# Exploring a minibinder interface on a YdhG-like domain

The surface covered by this binder is a stretch of β-strands and neighbouring loops on a YdhG-like domain-containing protein from Arenibacter, where aromatic and aliphatic side chains lie among lysines and arginines. The binder is an 87-residue helical protein that meets it mainly through helix 3, with a further contact from helix 4.

Target sequence: MELAGIQSGLQAILKAHVPPLRIRMHDASVMEFCGAKAALKGEGSAGGYYFASIVPKSKEVRLYFFPMDTHGQEFQRISASLRNCLKGKSCFRFKKWDAKLEKDIKAMVGKGVKLYQKANLI

Starting binder sequence: MDTRKIKRAAEDLQSTLRREGLDFPELREALDAVIAKIDSGDVKTPAGAKELDNLFADLEQMLYQFSGSLSPRAKRAMKRLIDAMDE

Computed backbone of the complex, before any changes:
Amino acid sequence: MELAGIQSGLQAILKAHVPPLRIRMHDASVMEFCGAKAALKGEGSAGGYYFASIVPKSKEVRLYFFPMDTHGQEFQRISASLRNCLKGKSCFRFKKWDAKLEKDIKAMVGKGVKLYQKANLI
Amino acid sequence: MDTRKIKRAAEDLQSTLRREGLDFPELREALDAVIAKIDSGDVKTPAGAKELDNLFADLEQMLYQFSGSLSPRAKRAMKRLIDAMDE
Repeated sequence: MELAGIQSGLQAILKAHVPPLRIRMHDASVMEFCGAKAALKGEGSAGGYYFASIVPKSKEVRLYFFPMDTHGQEFQRISASLRNCLKGKSCFRFKKWDAKLEKDIKAMVGKGVKLYQKANLI
Repeated sequence: MDTRKIKRAAEDLQSTLRREGLDFPELREALDAVIAKIDSGDVKTPAGAKELDNLFADLEQMLYQFSGSLSPRAKRAMKRLIDAMDE
């Protein structure tokens, strides 16, 4: 699987949640998602609460998924294959892509959206 | 990886934010942690290198999390830091 295919797959998954997300920034180096609602002052987001960034790199595509940081306890049951991609608090690093991984990412992202909606963050 | 280049880029971003009167505690702490780890001198060991890589991931998260609050000058400093960490 080429890295462009991984990037496109992640973009499609996140775009399916616009709304209640919006794309805050999109250039060659990043596609970044936040909530459409205005963020509370001091939470580090201008114009919306931070949700995720898709960041292509030379040998991998990274997904920074902020719900993993803020609500990590809710994601204890993600698949081993997906958890093995996780570095640090919220950075998933993908070098390959298959239908199983795509399904697992879709489920994880959807749960993050629901959690943030319940919390009135997006 | 060139840890001197990374440290200089991190310090450059810190200086830019101070000059602009901005303080984001979580970003400041992530920047401080990377600089401190580089200064510790143990990044050549496998354990130290792994810890530094985790700190890079956490720092890059903070950079994107706060990017919407950064001036164009601070965003350029941010991009230089990200590029340095990617080398």

Nothing here is measured: every structure is a prediction, and every binding outcome is inferred from those structures. Each candidate carries one mutation and is compared with the baseline, the best design up to that point.

## The end of helix 3 and nearby helix 4

Q: What does Gln65→Ser do to the starting binder?

A: Predicted affinity is much lower. The binder's Gln65 lies against target Tyr50 and Phe66 and makes a hydrogen bond involving backbone with target Arg24. Serine keeps only the Tyr50 contact, probably because it is too short to span these partners.

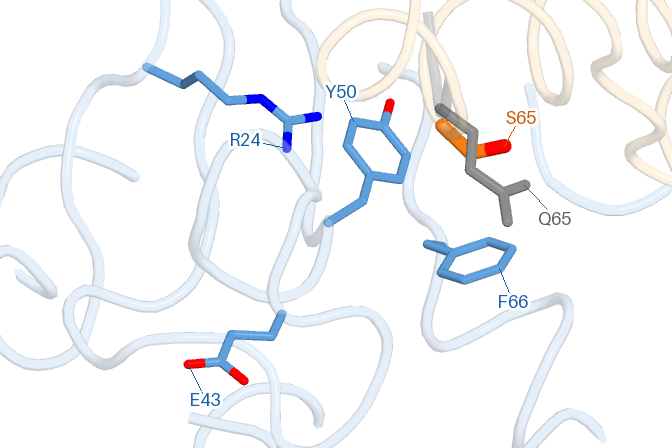
Gln65→Ser near target Arg24, Glu43, Tyr50 and Phe66, with the old side chain gray, the new one orange and target residues blue. Here and below, any dashes link polar atoms that lie close in one sampled model; the text goes by what most predictions agree on, which may be fewer bonds.

Q: How does Ser69→Asp fare?

A: Predicted binding is unchanged. The binder's Ser69 only grazes the target loop from Gly44 to Ala46. Aspartate settles against Gly44 and Ser45 and hydrogen-bonds to the Ser45 backbone, but a bond at an exposed edge may merely replace one with water.

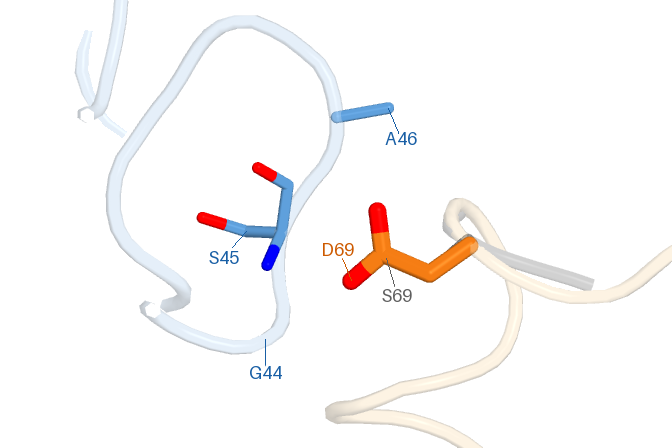
Ser69→Asp beside target Gly44, Ser45 and Ala46.

Q: What follows from Ile82→Glu in helix 4?

A: This candidate is inferior by the score. Isoleucine hardly reaches target Lys57, whereas glutamate forms a salt bridge with it. However, the binder's Glu60 loses its own bridge to that lysine, and binder Glu26 comes close to the like-charged target Glu43. The new acid may be competing for a partner already in use.

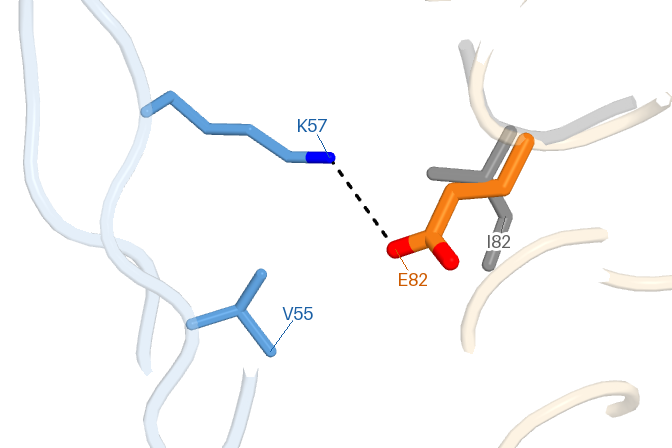
Ile82→Glu with target Val55 and Lys57.

Q: What is the effect of Phe66→Ala?

A: Predicted binding is sharply reduced. The binder's Phe66 rests on target Gly44, whose lack of a side chain lets a ring approach the backbone. Alanine has no lasting contact, and binder Ala57 also loses touch with target Lys87. The ring may therefore help seat the whole helix.

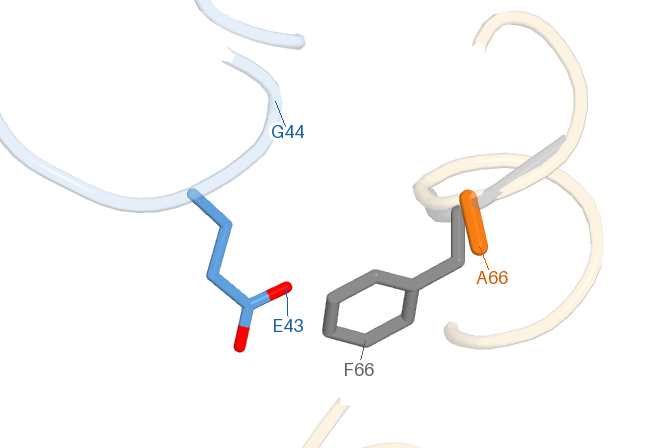
Phe66→Ala next to target Glu43 and Gly44.

## Around target Lys57, Arg62 and Arg24

Q: How does the design respond to Glu60→Met?

A: Predicted affinity is far lower. The binder's Glu60 forms salt bridges with target Lys57 and Arg62, and both leans on and hydrogen-bonds to target Tyr64. Methionine is similar in length but lacks the carboxylate, and the binder can no longer be placed reliably. The negative charge appears to anchor this basic patch.

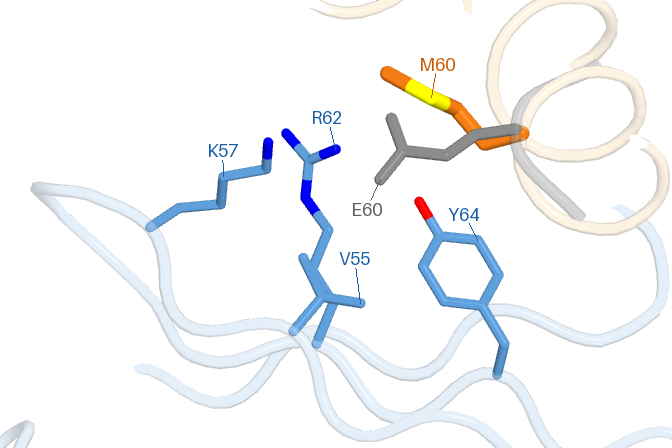
Glu60→Met among target Val55, Lys57, Arg62 and Tyr64.

Q: Where does Gly68→Ala leave the design?

A: Predicted binding is improved, and this candidate becomes the baseline. Glycine only brushes target Ala46, while alanine makes contact with target Arg24. Alanine also favors a helix more than glycine does, so packing and a steadier backbone may both contribute. The gain comes despite the loss of binder Asp53's salt bridge to target Lys87 and binder Gln61's hydrogen bond to target Asp69.

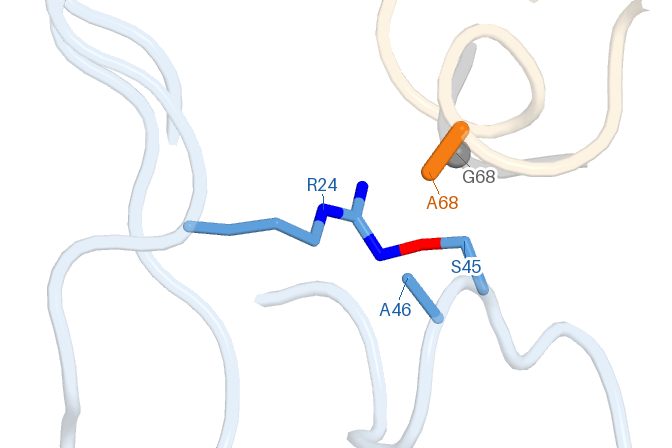
Gly68→Ala near target Arg24, Ser45 and Ala46.

Q: With Ala68 in place, what does Asp86→Glu do?

A: Predicted affinity is lower. The binder's Asp86 touches target Lys57 and pairs with its charge. Glutamate keeps both interactions and adds a salt bridge to target Arg62, so the contacts do not explain the decline. A longer, more flexible side chain may simply fit less well here.

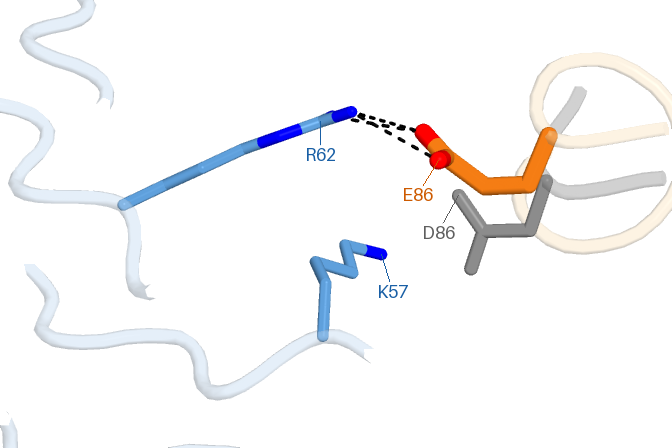
Asp86→Glu facing target Lys57 and Arg62.

## The target's Lys87 loop and aromatic centre

Q: What comes of Lys50→Asp?

A: The candidate is superior by the score, so the baseline now carries Gly68→Ala + Lys50→Asp. The binder's Lys50 has no persistent target contact, but aspartate forms a salt bridge with target Lys87. Binder Asp53 regains its bridge to that lysine, and both it and binder Asn54 now nestle against it. Replacing a positive charge with a negative one plausibly makes this part of helix 3 a better match for the basic loop.

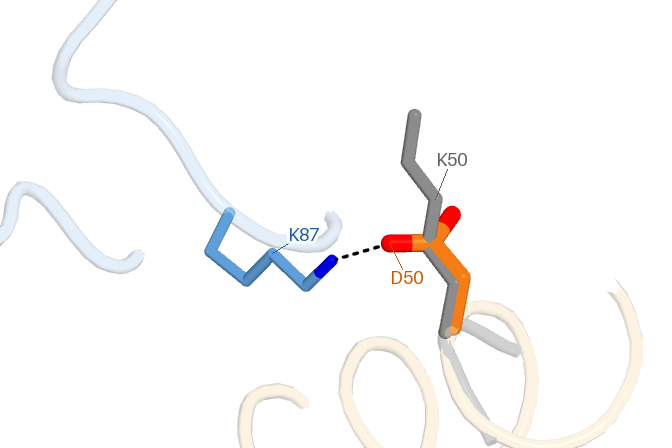
Lys50→Asp with target Lys87.

Q: How does Gln61→Gly compare with that baseline?

A: Predicted binding is essentially unchanged. The binder's Gln61 lies against target Tyr50, Tyr64 and Phe66 and hydrogen-bonds to target Ser90, while glycine only skims the tyrosines. Elsewhere, binder Tyr64 gains contact with target Tyr50, binder Ser67 bonds to target Glu32, and binder Asn54 lets go of target Gly88. These shifts may balance out, or the glutamine may contribute less than its central location suggests.

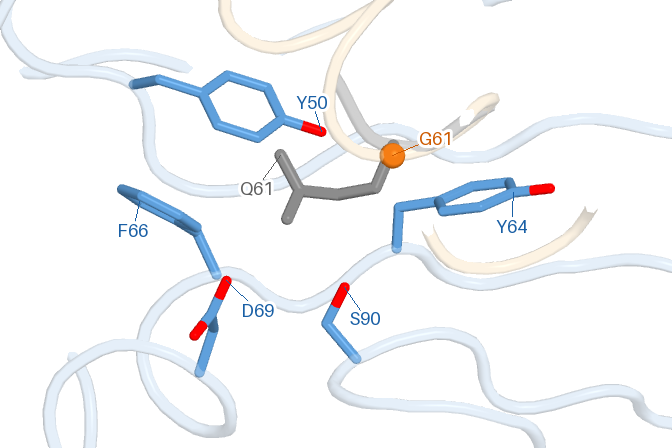
Gln61→Gly with target Tyr50, Tyr64, Phe66, Asp69 and Ser90.

Q: What happens with Tyr64→Ala in the binder?

A: Predicted binding is greatly reduced. The binder's tyrosine covers Val30, Ser53, Val55 and Tyr64 on the target's strands. With alanine, the prediction finds no dependable binding arrangement. A methyl group cannot cover this largely nonpolar patch, which suggests that the ring is a main anchor.

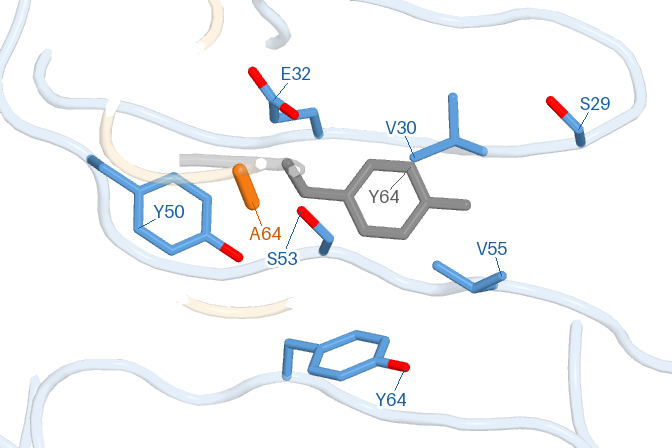
Binder Tyr64→Ala over target Ser29, Val30, Glu32, Tyr50, Ser53, Val55 and Tyr64.

Q: What is the result of Asn54→His?

A: The candidate is about level by the score. Asparagine touches target Lys87 and Gly88 and hydrogen-bonds to the Gly88 backbone; histidine retains only the Lys87 contact. Binder Gln61 meanwhile trades its contact with target Tyr50 for a hydrogen bond to target Asp69. The bond to Gly88 seems dispensable.

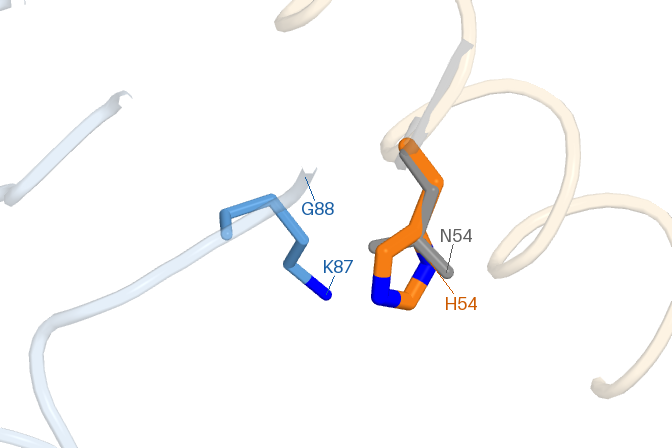
Asn54→His beside target Lys87 and Gly88.

## Positions on helices 1, 3 and 4

Q: What does Lys5→Arg in helix 1 do?

A: Predicted affinity stays about the same. Neither residue has a stable contact with the target, and the charge is preserved, so little effect on the interface is expected.

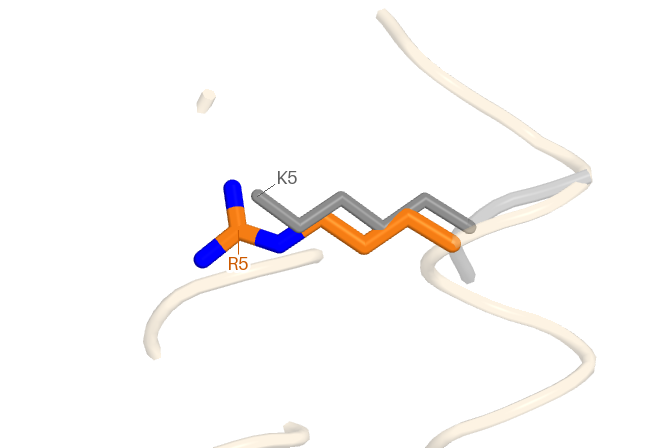
Lys5→Arg, with no target residue close enough to be drawn.

Q: How does Gln61→Met perform?

A: Predicted binding is again unchanged. Methionine keeps glutamine's contacts with target Tyr50, Tyr64 and Phe66 but gives up the hydrogen bond to target Ser90. Small shifts occur nearby, including a new bond from binder Ser67 to target Glu32. Since glycine is tolerated too, neither polarity nor bulk appears decisive at binder position 61.

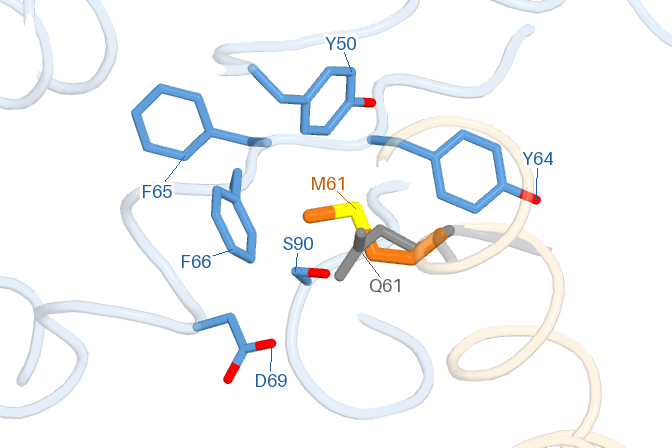
Gln61→Met with target Tyr50, Tyr64, Phe65, Phe66, Asp69 and Ser90.

Q: What difference does Ala68→Lys make?

A: The two designs are comparable by the score, so alanine stays. Lysine keeps the contact with target Arg24 and extends to target Ala46, while binder Tyr64 gains a backbone hydrogen bond with Arg24. Both alanine and lysine suit a helix and reach Arg24, which may be all that this position offers.

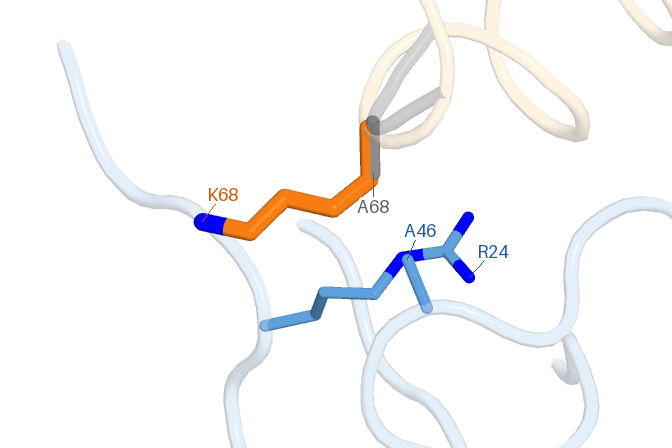
Ala68→Lys near target Arg24 and Ala46.

Q: How does Asp86→Trp turn out?

A: Predicted affinity is much lower. Tryptophan lies against target Lys57 and Arg62 but cannot make aspartate's salt bridge to Lys57. Binder Asn54 and Gln61 also lose contact with target Gly88 and Tyr50, respectively. Taken with the glutamate result, this suggests that the site prefers a side chain that is both short and acidic.

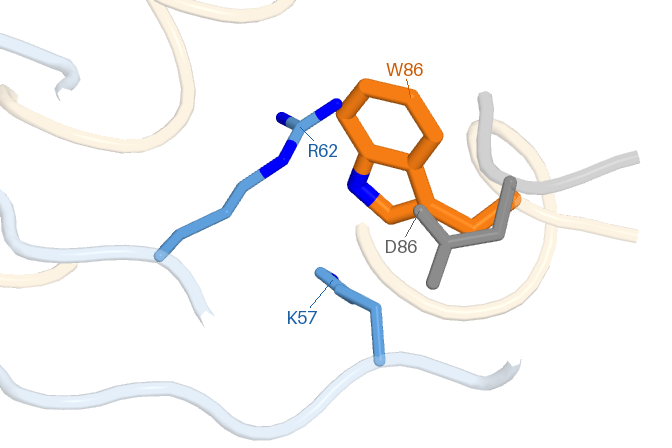
Asp86→Trp facing target Lys57 and Arg62.

Q: What is the outcome of Glu60→Arg?

A: The candidate is far inferior by the score. Arginine puts a positive charge where glutamate pairs with target Lys57 and Arg62 and bonds to target Tyr64, and no trustworthy complex is predicted. Repulsion may add to the damage, but the methionine result suggests that losing the carboxylate is enough.

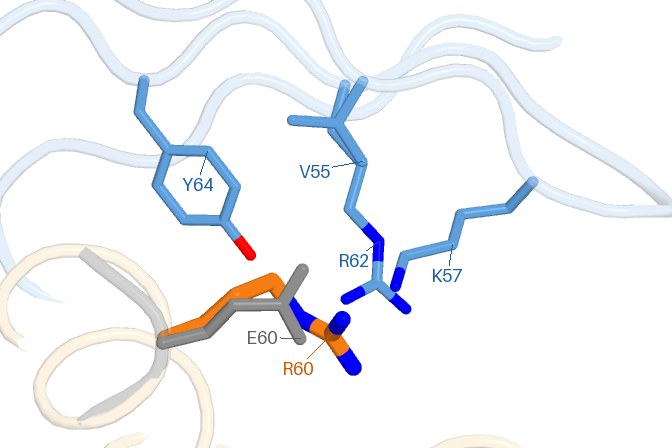
Glu60→Arg, laid onto the baseline's pose, with target Val55, Lys57, Arg62 and Tyr64.

## The interface as a whole

The best design carries Gly68→Ala + Lys50→Asp. Its predicted affinity is higher than that of the starting binder, and its interface is modelled with confidence.

Final binder sequence: MDTRKIKRAAEDLQSTLRREGLDFPELREALDAVIAKIDSGDVKTPAGADELDNLFADLEQMLYQFSASLSPRAKRAMKRLIDAMDE

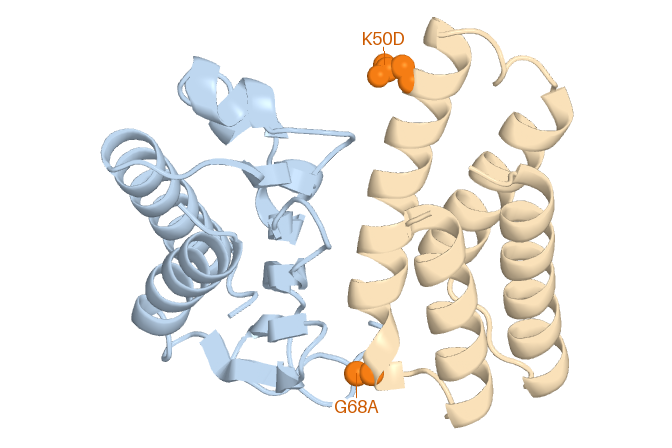
The whole final complex, with the target pale blue, the binder pale orange and side chains that differ from the start as orange spheres.

The predictions favor a binder that combines aromatic cover with well-placed acids. Binder Tyr64 supplies a large ring over the target's strands, Phe66 another against the target's Gly44 loop, and Gln65 the reach to link target Arg24, Tyr50 and Phe66. Shortening any of these is predicted to be very costly.

Against target Lys57 and Arg62, the predictions favor glutamate at binder position 60 and a short aspartate at 86. Near target Lys87, they favor aspartate over lysine at binder position 50, alongside Asp53, which is not itself tested. Binder position 68 does better with a helix-friendly residue than with glycine, while positions 5, 54, 61 and 69 tolerate the substitutions tried.

The changes to avoid are removing or reversing the charge at binder position 60, enlarging the side chain at 86, and adding an acid at 82, where it seems to compete with Glu60. On this surface, an extra salt bridge or hydrogen bond does not by itself mean higher predicted affinity.